Researcher: The chemical problem here is a surface that mixes acidic side chains, basic side chains and a small nonpolar stretch, so a binder must accommodate all three close together. The target is a transcriptional regulator from Casjensviridae, possibly a single domain of it.

Target sequence: MRRDLTLDSLDSADARVRYLLRRIALMLDPPYGRLNAICEKYNWHETTVSRWQRLGCVPRDKASILHKDFNREIGFNLEDLVGDDIAE

Starting nanobody: QVQLQESGGGLVQAGGSLRLSCAASGITISTYMVAWYRQTPGKQRERIAIIRRSGRIMYVDSVKGRFTISRDDAKNTMYLQMNSLIPEDTAVYYCNLARLTDSDVEEFWGRGTQVTVSS

Folding the sequences together gives this model.
């Protein structure tokens, strides 16, 4: 599994989360990459992914689902999606 | 009941300063990331400043160097110091608390306070 080199060039956790969500959306909805395409795939509420994009972090259970499904194609760590707000 | 109450808004001349406060009740802010958003009529609410649970602080470019977000966990209150105000800062300002659980986002909003900057 090969890490996406763009991730290493980004300088904040927020940027990595936003990049990854956009990358996943583009794989599901080319060429537009609407974030809502992710919600449609998993039957999540239509504002769910845009809320994560705004906050720059994804709940761990949901990040695990996306990591399992997209890590082969994009090459990222689970923590790249969870972002900078680690719940205890 | 959780309540977030903003105060300190009002009318100020360009170049002036305001300090916004947001007092929380029914919740302890120390385990949340805290943020200030603003909104003008007809536009989407914009996050302008945030303190993450790690303590990392981020600002949008339009307010960097002029605005300072802070928190006082002992008073259960967050603040926004707004210096060198310009008419473009005119908006309703909202405080926000957010925390990720393992499966969801827990988020609370204040009611908003108007800031009007006159030339």
């Amino acid at each position: 599994m090969r890490r996406d080199l763009t991730l290493d060039s980004l300088d904040s956790a927020d940027a990595r989360v936003r990049y990854l969500l956009r990358r996943i959306a583009l794989m599901l909805d080319p060429p537009y990459g609407r974030l809502n395409a992710i919600c449609e795939k998993y039957n999540w509420h239509e504002t769910t992914v845009s809320r994560w994009q705004r906050l720059g972090c994804v709940p761990r259970d949901k990040a695990s689902i996306l990591h399992k499904d997209f890590n082969r194609e994009i090459g990222f760590n689970l923590e790249d999606l969870v972002g900078d707000d680690i719940a205890e | 009941q959780v309540q977030l109450q903003e105060s300190g808004g009002g009318l100020v001349q360009a170049g002036g300063s305001l300090r916004l406060s947001c007092a929380a009740s029914g919740i302890t802010i120390s385990t949340y990331m805290v943020a200030w958003y603003r909104q003008t009529p007809g536009k989407q609410r914009e996050r302008i400043a945030i303190i993450r649970r790690s303590g990392r602080i981020m600002y949008v470019d339009s307010v960097k160097g002029r605005f300072t977000i802070s928190r006082d966990d002992a008073k259960n209150t967050m603040y926004l110091q707004m210096n060198s105000l310009i008419p473009e800062d005119t908006a309703v300002y909202y405080c926000n608390l957010a925390r990720l659980t393992d499966s969801d986002v827990e988020e609370f909003w204040g009611r908003g306070t108007q800031v009007t900057v006159s030339s």

Numbering is sequential along each chain and follows no antibody scheme. Where does the nanobody sit?

Modeller: All structures and binding effects here are predictions, with no binder made or tested. The binder's CDR2 loop faces target Asp14, Asp84 and Asp85. CDR3 runs across target Cys57, Val58 and Pro59, and reaches Arg51, Arg54 and Arg60. Binder framework residues Tyr37 and Arg47 also touch target Arg54.

Researcher: What does R52Y+R99Y do? In CDR2, Arg52 forms a salt bridge with target Asp14 and a hydrogen bond to the target's Leu55 backbone. In CDR3, Arg99 only grazes target Asp85.

Modeller: The design ranks worse, so the start stands. Tyr52 hydrogen-bonds to target Asp14 and rests against Asp84, while Tyr99 finds no steady partner. Losing positive charge near these acids probably hurts, though either substitution could be responsible.

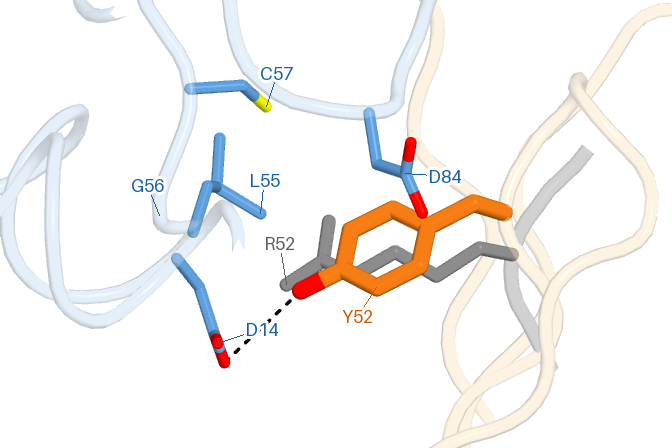
R52Y beside target Asp14, Leu55 and Asp84, with the old side chain gray, the new one orange and target residues blue. In every panel, a dashed line is a polar contact in that particular model; the description keeps to bonds found in a majority of the models.

Researcher: And L100V? Leu100, in CDR3, lies against target Cys57, Val58 and Pro59.

Modeller: Predicted affinity is higher, making this the best design so far. Val100 keeps those partners, adds target Ile86 and makes a backbone-to-backbone hydrogen bond with target Ala87. Binder Arg52 also gains a salt bridge to target Asp85. The shorter side chain may let this target loop settle closer.

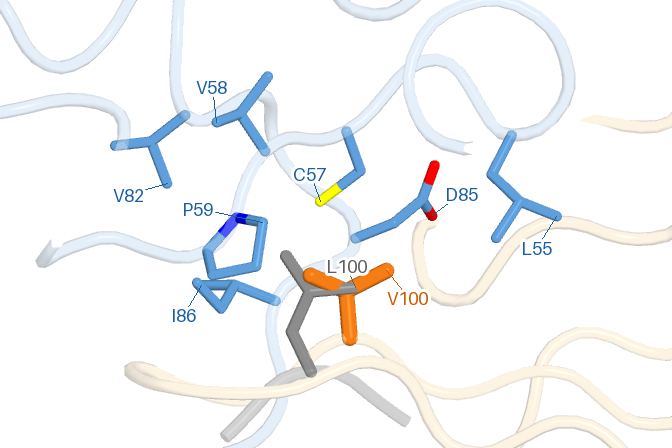
L100V among target Cys57, Val58, Pro59 and Ile86.

Researcher: With Val100 in place, Arg52 pairs with both target Asp14 and Asp85 and still bonds to the Leu55 backbone. How does R52S fare?

Modeller: It ranks far worse. Ser52 merely brushes target Asp85. Serine is short and neutral, so it presumably cannot replace a long, charged side chain that links three parts of the target.

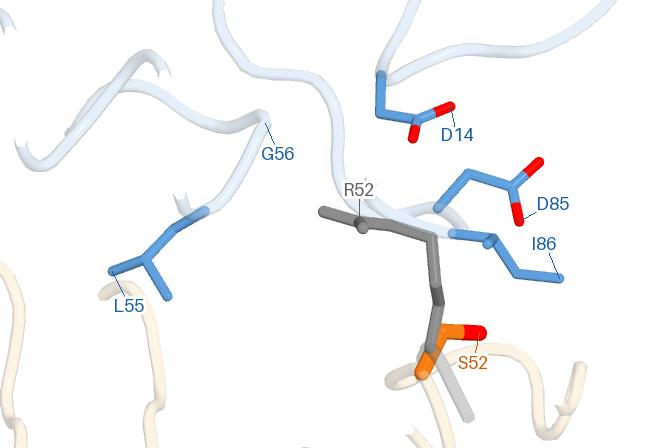
R52S near target Asp14, Leu55 and Asp85.

Researcher: What about R52F+T101S? That replaces the same arginine, plus CDR3's Thr101, which lightly touches target Pro59, Arg60, Ile86 and Ala87.

Modeller: Predicted affinity drops. Phe52 leans on target Asp14 without any salt bridge, Ser101 only skims target Pro59 and Arg60, and several binder contacts with target Ala87 disappear. Despite the paired change, the pattern suggests that bulk cannot replace charge at 52.

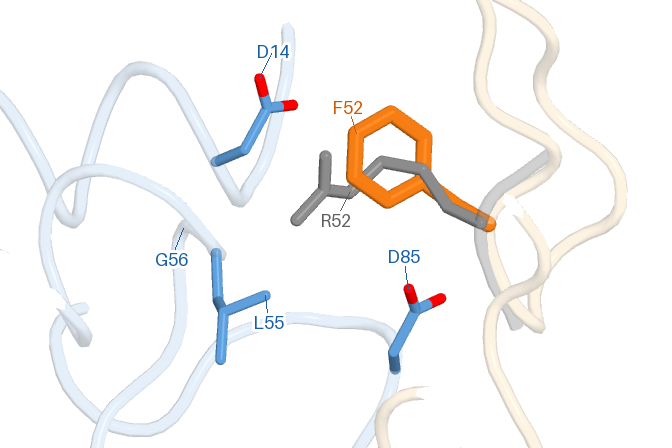
R52F near target Asp14, Leu55 and Asp85.

Researcher: Consider D102E+E107W, both in CDR3. Asp102 pairs with target Arg60 and bonds backbone to backbone with Arg60 and Asp61. Glu107 forms salt bridges with target Arg51 and Arg54.

Modeller: This design ranks far worse, and its placement is too uncertain to read contacts from. Removing an acid from beside two arginines is a plausible cause, but the longer side chain at 102 may contribute.

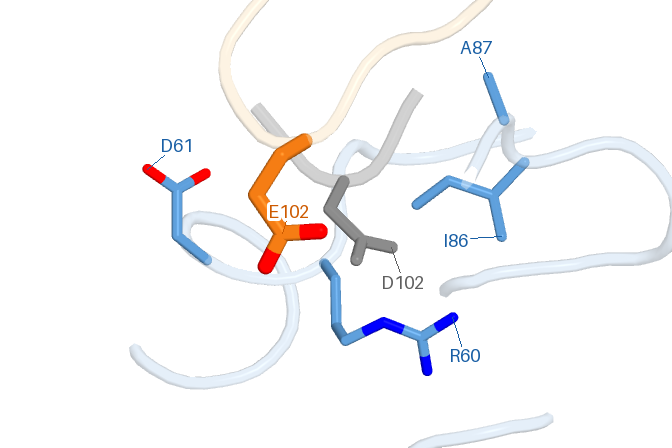
D102E with target Arg60 and Asp61.

Researcher: And R99Y+D104L? Arg99 now rests on target Ala87, and Asp104, also in CDR3, hardly reaches target Pro59.

Modeller: The pair ranks worse than the best design so far. Tyr99 and Leu104 touch the same partners as before, so the contacts don't explain the decline.

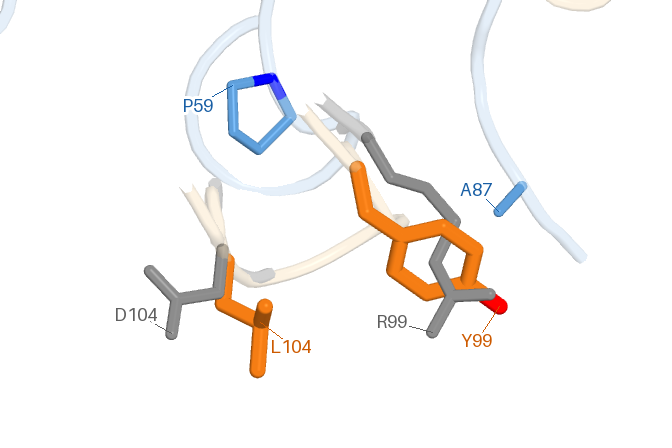
R99Y+D104L with target Pro59 and Ala87.

Researcher: What happens with R99H alone, at that contact with target Ala87?

Modeller: Predicted affinity is lower. His99 has no lasting target contact, and binder Arg52 loses its packing against target Asp14 and Asp85. Arginine's charge may suit this acidic neighbourhood, which would fit the tyrosine designs too.

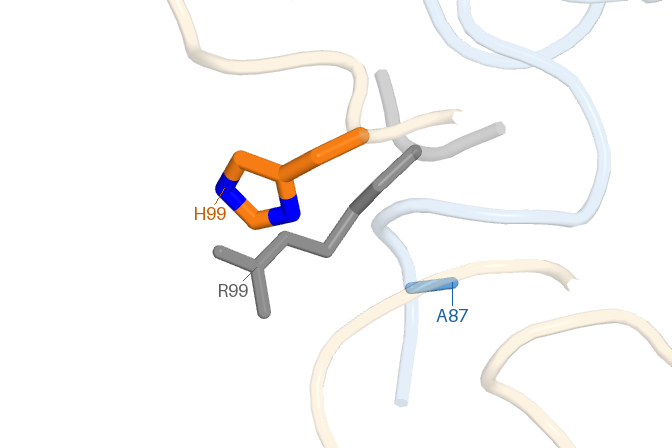
R99H beside target Ala87.

Researcher: How about R53P+E107A? Arg53, in CDR2, hydrogen-bonds with target Asp85 and lies against it and Ala87. Glu107 holds target Arg51 and Arg54.

Modeller: It ranks far worse, with no reliable binding pose. Proline lacks a backbone NH and restricts the loop, while alanine cannot form salt bridges. Either could be enough.

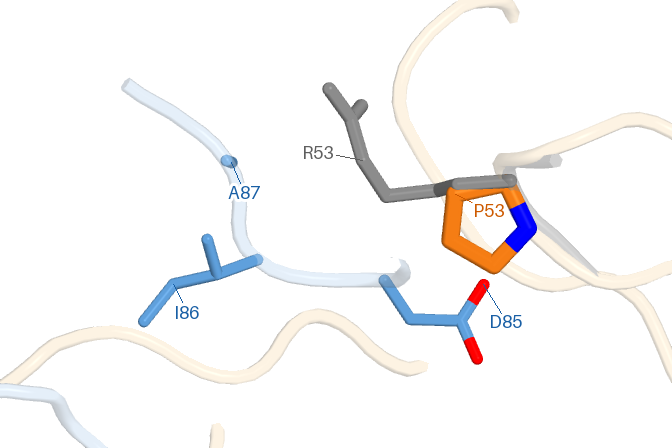
R53P overlaid on the earlier design's pose, with target Asp85, Ile86 and Ala87.

Researcher: What of S54V+E107D? The binder's Ser54, in CDR2, just brushes target Asp85, and Glu107 has those two arginine partners.

Modeller: The design ranks better, and both substitutions join Val100 in the best design so far. Asp107 keeps both salt bridges. Val54 nestles against target Asp84 and bonds through its backbone to Asp85, while binder Arg56 gains a salt bridge to target Asp84. A snugger CDR2 may be the reason, though the credit cannot be divided.

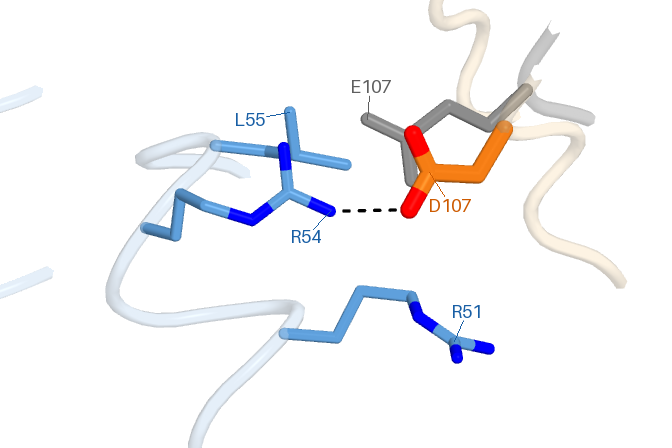
E107D with target Arg51, Arg54 and Leu55.

Researcher: From there, what does S103A+D107T do? Ser103, in CDR3, sits loosely by target Pro59, Asp61 and Lys62, and Asp107 pairs with target Arg51 and Arg54.

Modeller: The ranking is far worse, and no dependable pose emerges. Every design lacking an acid at 107 has gone this way, suggesting that the charge matters, but each carries a second substitution.

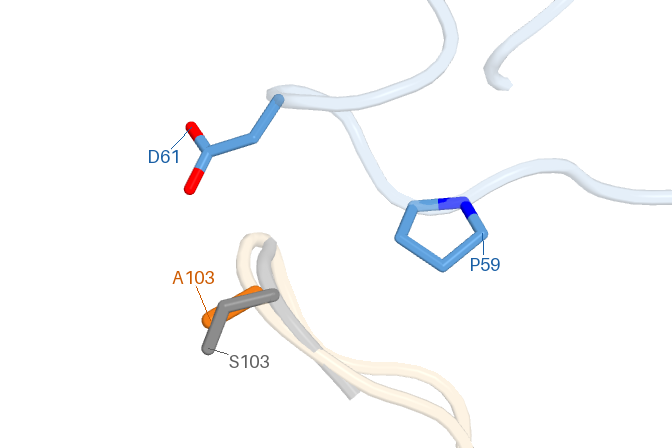
S103A near target Pro59 and Asp61.

Researcher: And M58Q+D102Y? Met58, in CDR2, scarcely touches target Asp14. Asp102 has its salt bridge to target Arg60 and backbone bonds to Arg60 and Asp61.

Modeller: Predicted affinity rises, so both carry forward into the best design so far. Gln58 hydrogen-bonds to target Asp14. Tyr102 gives up the salt bridge but keeps the backbone bonds and lies against both Arg60 and Asp61. An amide suits an acidic partner, and a ring offers a broad packing surface, so either may help.

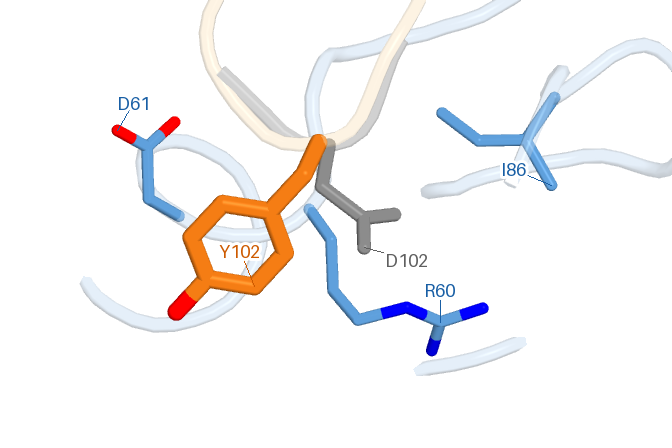
D102Y with target Arg60, Asp61 and Ile86.

Researcher: How does R53S+D104N compare? Arg53 now bonds to target Asp85 and the Ile86 backbone, and lies along Asp85 and Ala87. Asp104 still only grazes target Pro59.

Modeller: It ranks far worse. Ser53 makes hydrogen bonds with target Asp85 but loses the packing and the Ile86 bond, while Asn104 stays peripheral. The loss of arginine's reach and charge is the likelier cause.

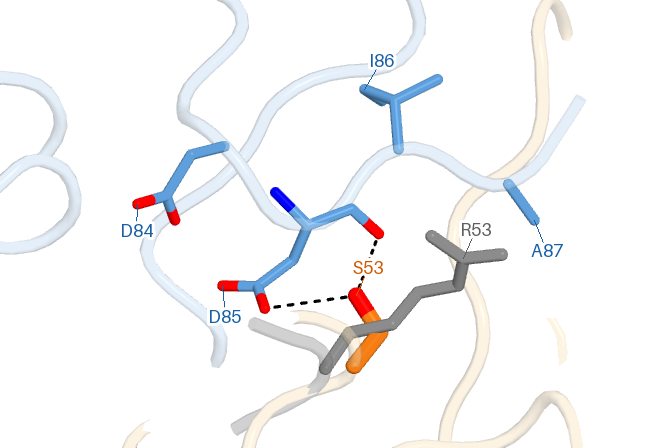
R53S beside target Asp85, Ile86 and Ala87.

Researcher: What about R56K? Arg56, in CDR2, rests on target Ser12 and forms salt bridges with Asp14 and Asp84.

Modeller: Predicted affinity is essentially unchanged, and Arg56 stays. Lys56 only skims target Ser12 and Asp14, while binder Val54 regains a backbone bond to target Asp85. Those salt bridges seem dispensable, perhaps because a nearby positive charge is enough.

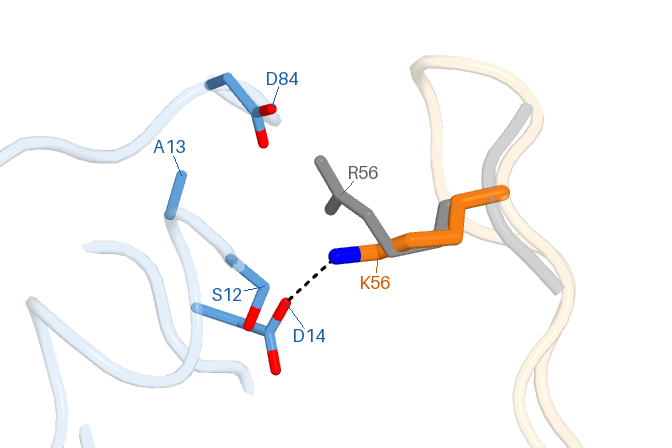
R56K near target Ser12, Asp14 and Asp84.

Researcher: And Y102W, where Tyr102 has packing and backbone bonds with target Arg60 and Asp61?

Modeller: That ranks worse. Trp102 retains the backbone bonds and the contact with target Asp61, but no longer lies against Arg60. The larger ring probably fits this spot less well.

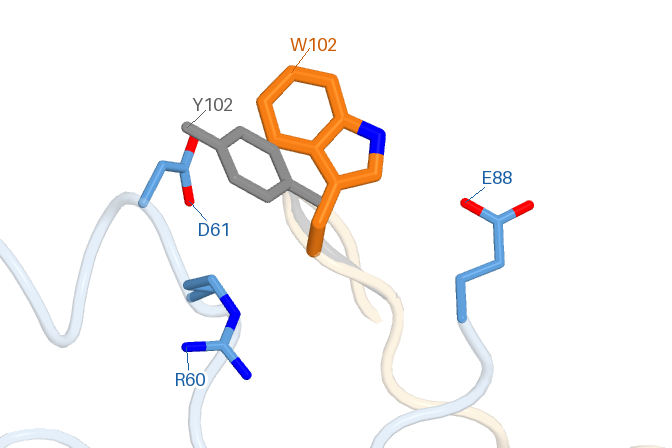
Y102W with target Arg60 and Asp61.

Researcher: What does R53Q+V54P do? Arg53 spans target Asp85, Ile86 and Ala87, and Val54 sits against target Asp84.

Modeller: Predicted affinity is much lower. Gln53 holds only target Asp85, Pro54 has no steady contact, and binder Arg56 switches from target Asp84 to Asp85. Lost charge at 53 and a loop reshaped by proline are both plausible causes.

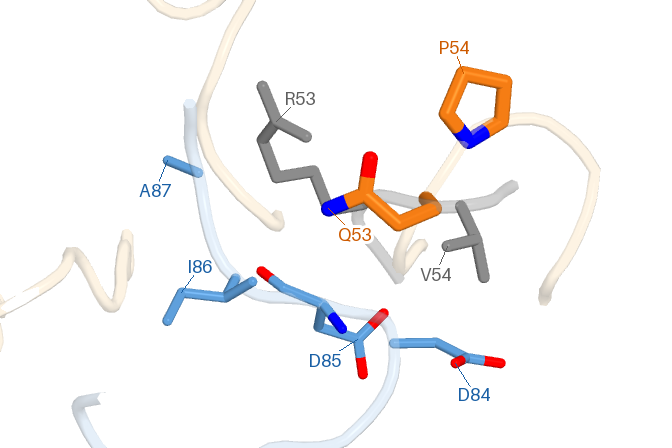
R53Q+V54P along target Asp84, Asp85, Ile86 and Ala87.

Researcher: How about Q58R, replacing the glutamine that hydrogen-bonds to target Asp14?

Modeller: The design ranks worse. Arg58 forms no salt bridge there and only brushes target Asp11 and Ser12. Binder Arg52 and Arg56 already pair with target Asp14, so another arginine may be crowded out or repelled.

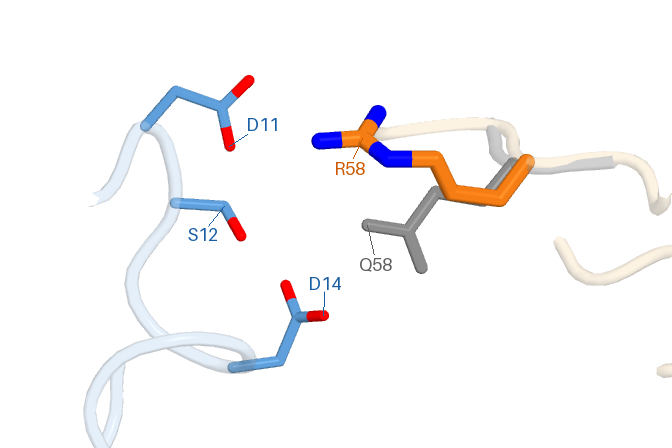
Q58R near target Asp11, Ser12 and Asp14.

Researcher: And S103G? Ser103 now hydrogen-bonds through its backbone to target Lys62.

Modeller: It ranks far worse. Gly103 loses that bond and barely reaches target Pro59, Asp61 and Lys62. The L100V design improved despite losing the same bond, so that is probably not the whole explanation. Glycine may also make CDR3 too flexible.

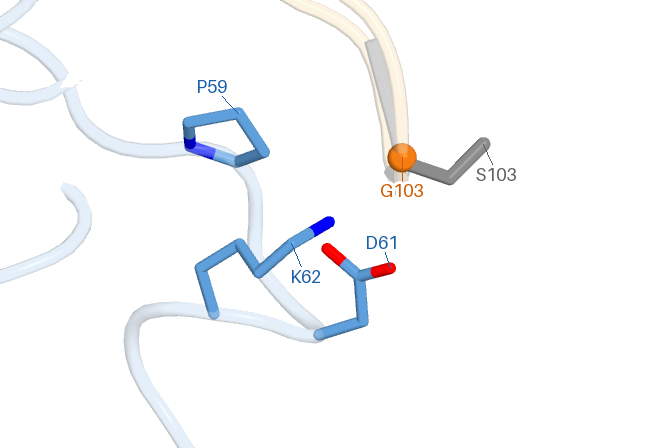
S103G near target Pro59, Asp61 and Lys62.

Researcher: Which design comes out best overall?

Modeller: The one carrying S54V+M58Q+L100V+D102Y+E107D. It ranks far better than the start, and its interface is predicted with confidence.

Final sequence: QVQLQESGGGLVQAGGSLRLSCAASGITISTYMVAWYRQTPGKQRERIAIIRRVGRIQYVDSVKGRFTISRDDAKNTMYLQMNSLIPEDTAVYYCNLARVTYSDVEDFWGRGTQVTVSS

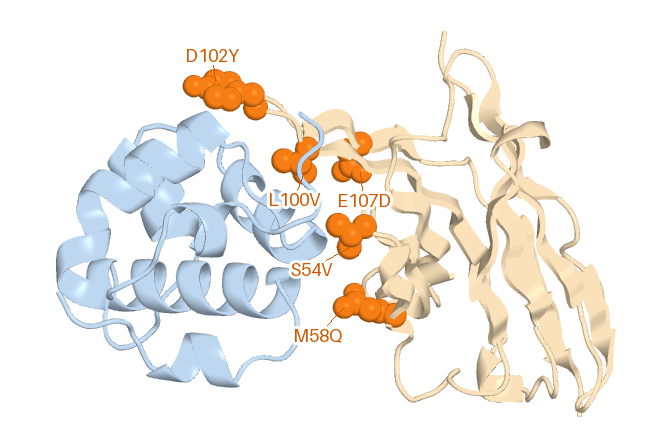
The whole final complex, with the target pale blue, the binder pale orange and side chains that differ from the start as orange spheres.

Researcher: So what does this target want from a binder?

Modeller: The predictions favor arginines at binder positions 52 and 53, facing target Asp14 and the stretch from Asp85 to Ala87, and an acid at 107, facing target Arg51 and Arg54. The evidence at 53 and 107 comes only from paired substitutions. Between these charged regions, they favor a compact valine at 100 on the nonpolar patch around target Val58, with Tyr102 and Ser103 making backbone bonds along target Arg60 to Lys62.

At the edges, binder Val54 and a neutral, polar Gln58 fit well, Arg99 is worth keeping, and 56 accepts arginine or lysine. The predictions argue against neutral residues at 52, 53 or 107, arginine at 58, tryptophan at 102, glycine at 103 and, less certainly, proline at 53 or 54.